Engineer: How does a nanobody grip a patch of strands and loops where greasy side chains lie among charged ones, and any polar group it buries must give up water? The target is large ribosomal subunit protein bL27 from Flavobacterium psychrophilum.

Target sequence: MAHKKGVGSSKNGRESESKRLGVKIFGGQAAIAGNIIVRQRGSKHNPGENVYMGKDHTLHARVAGLVKFQKKGENKSYVSVVAFEA

Starting nanobody: EVQLVESGGGLVQPGGSLTLSCAASGFTFSIKLMAWYRQAPGKKRELVAGVTDGGDTEYMDSVKGRFTISRDNAKNSVYLQMNSLRAEDTAVYYCAAYSLDSDGEPAKYWGQGTLVTVSS

Predicted starting complex, target first:
Amino acid sequence: MAHKKGVGSSKNGRESESKRLGVKIFGGQAAIAGNIIVRQRGSKHNPGENVYMGKDHTLHARVAGLVKFQKKGENKSYVSVVAFEA
Amino acid sequence: EVQLVESGGGLVQPGGSLTLSCAASGFTFSIKLMAWYRQAPGKKRELVAGVTDGGDTEYMDSVKGRFTISRDNAKNSVYLQMNSLRAEDTAVYYCAAYSLDSDGEPAKYWGQGTLVTVSS
Repeated sequence: MAHKKGVGSSKNGRESESKRLGVKIFGGQAAIAGNIIVRQRGSKHNPGENVYMGKDHTLHARVAGLVKFQKKGENKSYVSVVAFEA
Repeated sequence: EVQLVESGGGLVQPGGSLTLSCAASGFTFSIKLMAWYRQAPGKKRELVAGVTDGGDTEYMDSVKGRFTISRDNAKNSVYLQMNSLRAEDTAVYYCAAYSLDSDGEPAKYWGQGTLVTVSS
């Protein structure tokens, strides 16, 4: 089991907050294209509609819209963005 | 009744500055996202900048570093500070507000637009 709590190596003399994992934009909240929705180490949350995953498994909004979390099948979680209509 | 009222458009020389304002009224639900769009003659309407109720912003690439969007929740208003204006910024600028309709579905509302002309 990988456990990263208490690891000081991410503090390189600057006030780094980048090691904080988790949901950054919750369901029902608005996102703009490029916004980080979830920071994660693996693919606990998968990209759904209007969401893309970066190399570090971070999920990003592709368009402006409302964030939606949806469980699909056993232990599958998807993050989508419901686009605002023009 | 929902209203979005833009102001601050006008004629300005290249390199000049303008501040656009948009006042929102009549919304029952919180406004999740406020944005500025623009449309030049013969072109499609394009997103210029947006700001969420949490303060996150986004800008189209061509305006980054020149335009700043901001929001005043006490006045229910959004602003666009436009600096270093160029001829290609000439357009009608529209305020947009993104909220929920009575069924709780995402809904978008538009202002009437304000003209910005950048010309010598």

Analyst: The structures, and every verdict on whether binding rises, falls or holds, are computed rather than measured. Numbering is sequential along each chain, with no antibody scheme. Each mutant is made from the template, the best design so far. Initially that is the starting nanobody, which has no reliable placement on the target.

Engineer: What happens with K32→A in the binder's CDR1 and Y98→L in its CDR3?

Analyst: The pair is predicted to be neutral, so the template stays. Removing a charge and an aromatic ring leaves the docking uncertain.

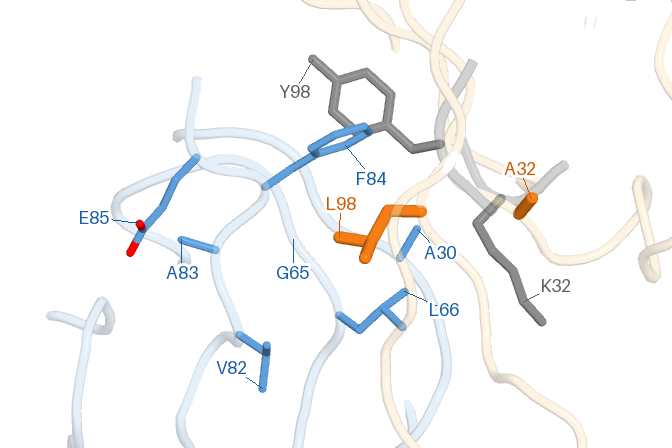
Y98→L and K32→A, with old side chains gray, new ones orange, and target residues, including L66 and F84, blue. Here and below, any dashes link polar atoms that lie close in one sampled model; only those that persist from model to model count as bonds in the text.

Engineer: And K108→L alone, in CDR3?

Analyst: It is slightly inferior by the score. A hydrocarbon branch replaces the charged chain, but there are no trustworthy contacts to explain the dip.

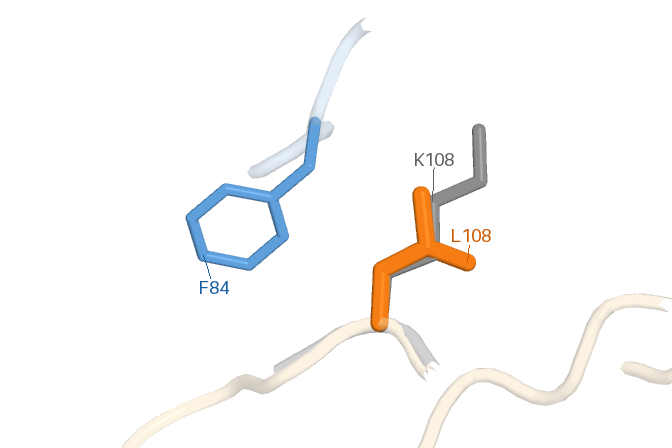
K108→L near target F84, with the old binder overlaid on the new pose.

Engineer: What about K32→P with D56→G in CDR2?

Analyst: These swaps are predicted to be tolerated, without gain, and are not kept. Proline restricts a backbone and glycine loosens it, yet the binder's position remains unresolved.

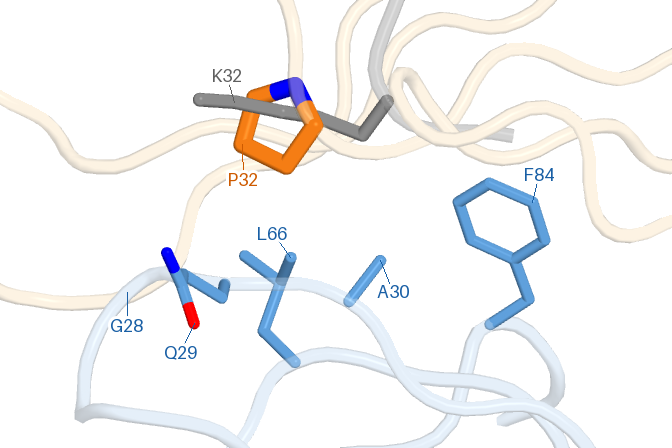
K32→P with target G28, A30 and L66.

Engineer: Suppose D56→T joins Y98→W and P106→L in CDR3.

Analyst: That is predicted to impair binding. The extra nonpolar bulk in CDR3 brings no definite interface.

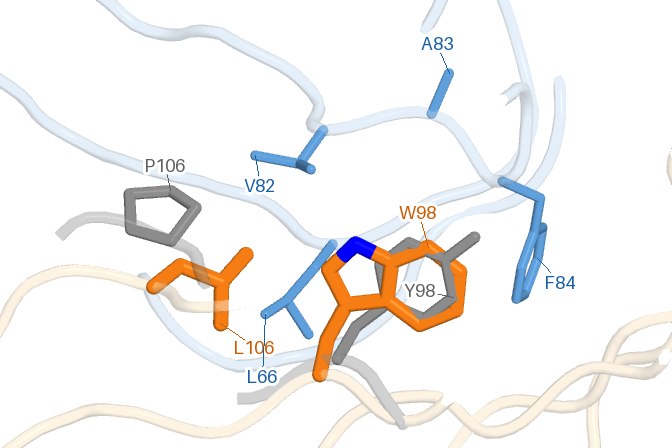
P106→L and Y98→W near target L66, V82 and F84, with the old binder overlaid on the new pose.

Engineer: How about one swap per loop: K32→I, V51→W and Y98→S?

Analyst: The combination is predicted to be harmful. CDR2 gains a ring as CDR3 loses one, and with the docking unsettled the cause is unclear.

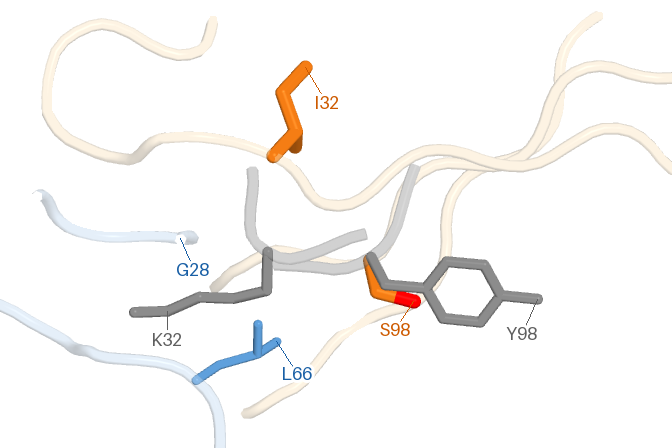
K32→I and Y98→S near target G28 and L66, with the old binder superimposed on the new pose.

Engineer: And L33→V in CDR1, with P106→L and K108→R?

Analyst: This mutant is inferior by the score. It keeps the positive charge at 108 and removes a proline, but offers no dependable contacts to interpret.

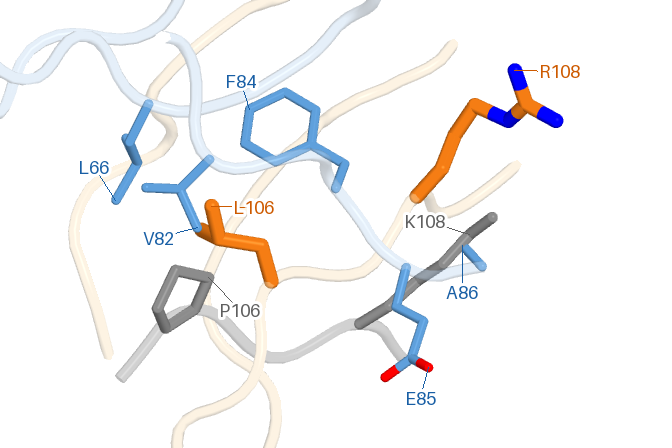
P106→L and K108→R with target V82, F84 and E85.

Engineer: What do G50→M in CDR2 and Y98→F do?

Analyst: They are predicted to improve binding, and this mutant becomes the template. A credible complex appears, with the binder's M50 against target I32 and A64, and its F98 against target F84. Adding a flexible nonpolar chain and removing a hydroxyl plausibly both suit these greasy surfaces, though neither swap can be credited alone.

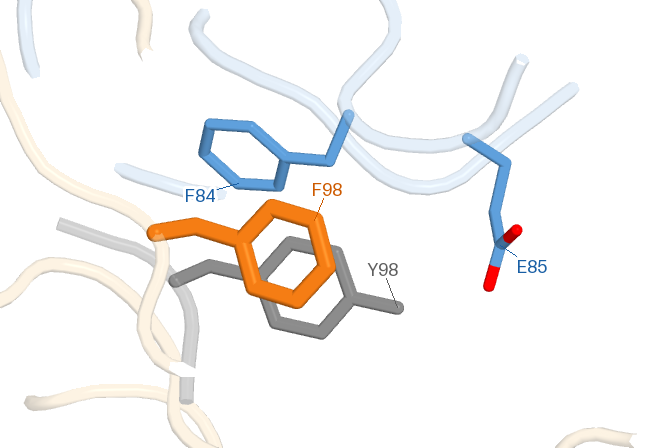
Y98→F with target F84 and E85.

Engineer: From there, what about D56→N, F98→L and, also in CDR3, D101→S?

Analyst: Together they are predicted to be deleterious, and the placement becomes uncertain again. In the template, D56 rests on target I32 and F98 on target F84, while D101 has no lasting partner. Losing the ring or either negative charge could be responsible.

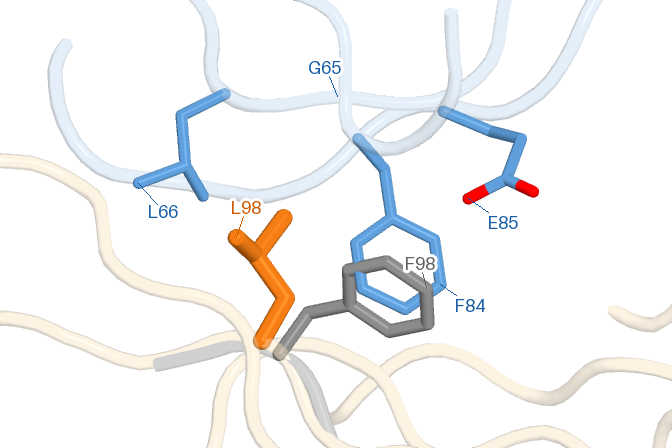
F98→L with target G65, L66 and F84.

Engineer: Take three aromatics: K32→F, D53→W in CDR2, and P106→Y.

Analyst: That set is predicted to be severely damaging, with no clear docking left. Beforehand, binder K32 lies against target L66, binder D53 grazes target A30, and binder P106 covers target L66 and V82. The large rings may crowd this surface, and losing proline may loosen CDR3.

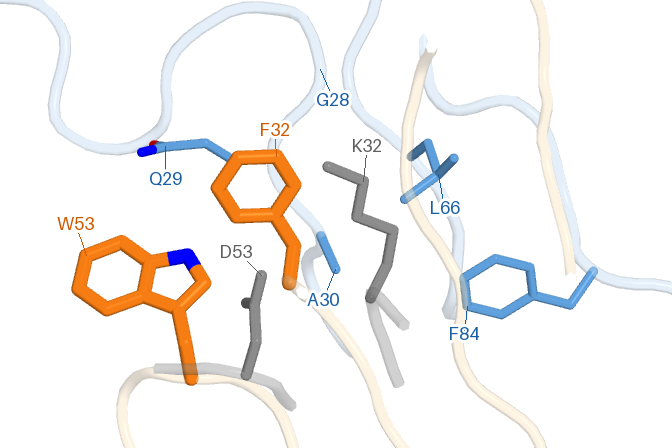
K32→F and D53→W with target G28, A30 and L66.

Engineer: What about F98→G with K108→D?

Analyst: The mutant is far inferior by the score and has no settled position. Glycine removes the side chain that meets target F84. The template's K108 hydrogen-bonds to that residue's backbone and forms a salt bridge with target E85, which aspartate would probably repel.

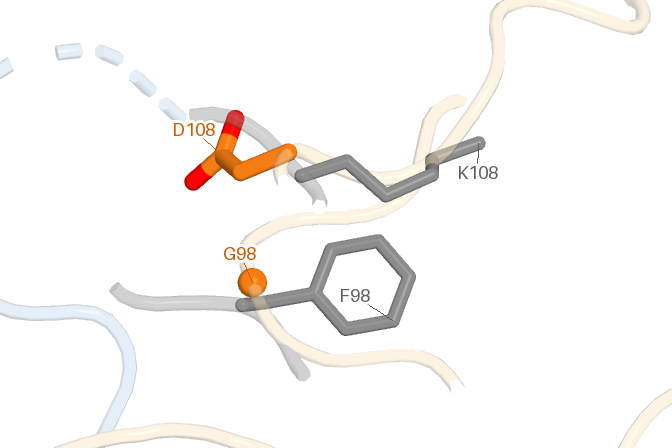
K108→D and F98→G, with the old binder overlaid on the new pose and no target residue near enough to draw.

Engineer: And M50→G, F98→L and K108→S?

Analyst: These are predicted to be strongly beneficial, and all three enter the template. The restored G50 gives up methionine's contacts, but L98 reaches target G65 and L66 as well as F84. Binder S108 trades the salt bridge and the bond to target F84's backbone for packing against target F84 and E85 and a hydrogen bond to E85's backbone. Elsewhere, binder L33 gains target A64 and G65, and binder A35 gains target F84.

Smaller side chains may let the surfaces sit closer. Leucine at 98 brings no gain in two earlier combinations, both retaining K108, so any benefit from it seems to depend on the accompanying residues.

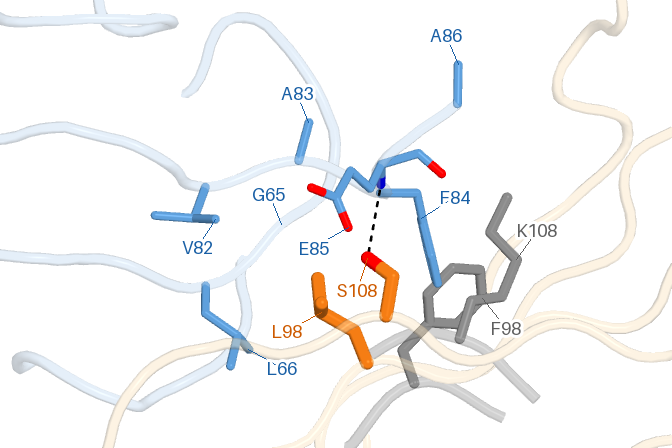
F98→L and K108→S with target G65, L66, F84 and E85.

Engineer: What follows from D56→G, L98→R and S108→R?

Analyst: They are predicted to impair binding greatly, and the complex is no longer well defined. Glycine removes the side chain lying on target I32. One arginine replaces the leucine among target G65, L66 and F84, where burying a charge is probably costly, and the other may be too long for serine's place by target E85.

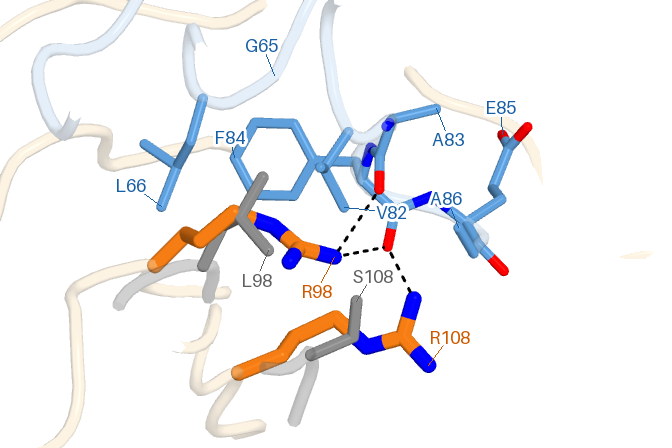
L98→R and S108→R with target L66, F84 and E85.

Engineer: How does K32→P fare by itself?

Analyst: It is predicted to be advantageous and is carried forward. Like lysine, proline contacts target L66. Binder L98 adds target A83 and framework W110 adds target A86, while binder S108 lets go of target F84. A compact, uncharged ring may suit the target's leucine and steady CDR1. The same swap is neutral alongside D56→G in the starting nanobody, so its benefit may require D56 or an established interface.

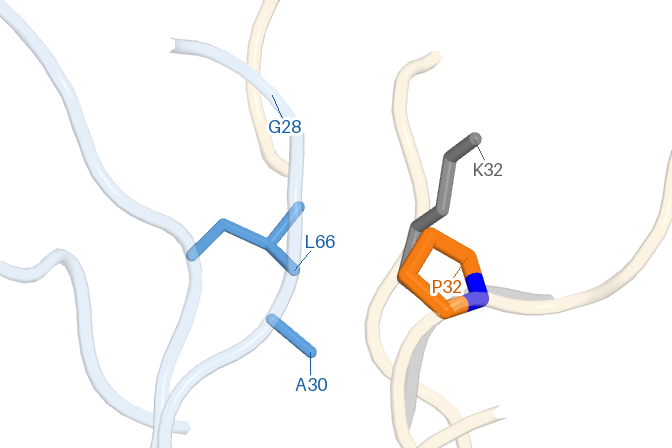
K32→P beside target G28, A30 and L66.

Engineer: And D56→W alone?

Analyst: That swap is predicted to be harmful. Tryptophan leaves target I32 for target I25 and N35. Binder S108 regains target F84, but binder W110 loses target A86. The ring seems too large for aspartate's place, despite the nonpolar partner.

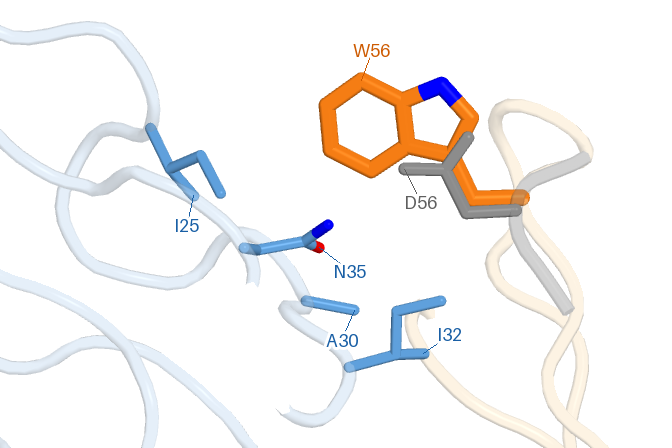
D56→W with target I25, I32 and N35.

Engineer: What about P32→K with D56→R?

Analyst: The pair is predicted to be highly deleterious. Lysine still meets target L66, but arginine only brushes target I32. Binder E58 loses both its packing on target I32 and its hydrogen bond to target A33's backbone, and binder L100 parts from target G28. Undoing the proline probably costs something, and arginine may also displace CDR2.

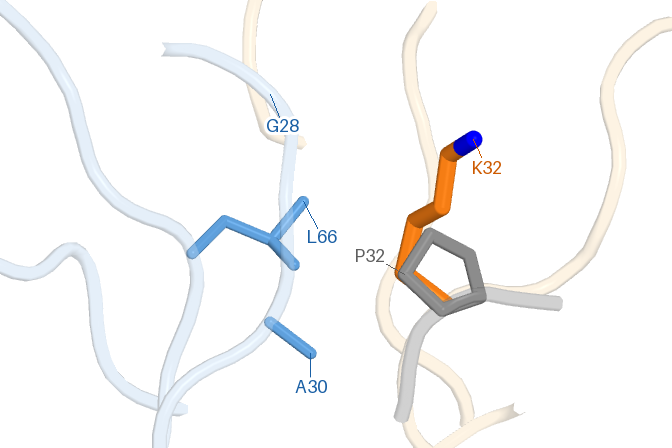
P32→K with target G28, A30 and L66.

Engineer: And P32→K and D56→R together with S108→T?

Analyst: This is inferior to the template by the score, though less so than the pair alone. Binder K32 keeps target L66, and here R56 holds target I32. Threonine preserves the hydrogen bond to target E85's backbone and packs against target F84 and E85, which may soften the loss. However, binder L98 loses target A83, and binder L100 loses target G28 and L66.

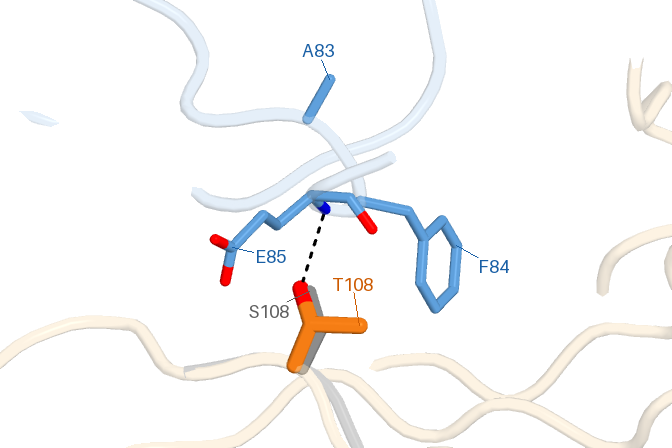
S108→T with target A83, F84 and E85.

Engineer: Which design comes out best overall?

Analyst: The template carrying K32→P, Y98→L and K108→S. It is far superior to the start by the score, and its interface is modelled with confidence.

Final nanobody: EVQLVESGGGLVQPGGSLTLSCAASGFTFSIPLMAWYRQAPGKKRELVAGVTDGGDTEYMDSVKGRFTISRDNAKNSVYLQMNSLRAEDTAVYYCAALSLDSDGEPASYWGQGTLVTVSS

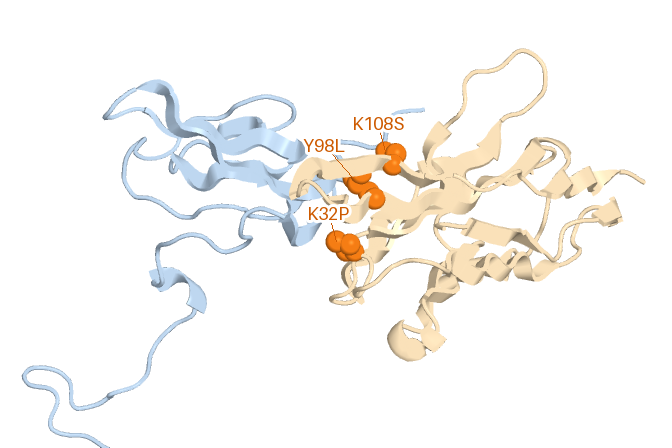
The whole final complex, with the target pale blue, the binder pale orange, and side chains that differ from the start as orange spheres.

Engineer: So what does this target want from a binder?

Analyst: The predictions favor close nonpolar packing around target F84 and L66. The binder surrounds the first with L33, A35, Y37, A96 and W110, and the second with P32, L100 and P106, while its L98 spans both. That suggests leucine at 98 and proline at 32, in company with glycine at 50 and a small hydroxyl side chain at 108.

Polar contacts complete the modelled interface. Binder S108 and W110 hydrogen-bond to target E85's backbone, binder E58 does so to target A33's, and binder E105 pairs with target K68. Aspartate remains the favored residue at binder position 56, against target I32.

The predictions argue against tryptophan at 56. They also disfavor arginine there, glycine or arginine at 98, aspartate or arginine at 108, and aromatics at 32, 53 and 106, although those warnings rest on combined swaps and cannot be pinned on any one residue.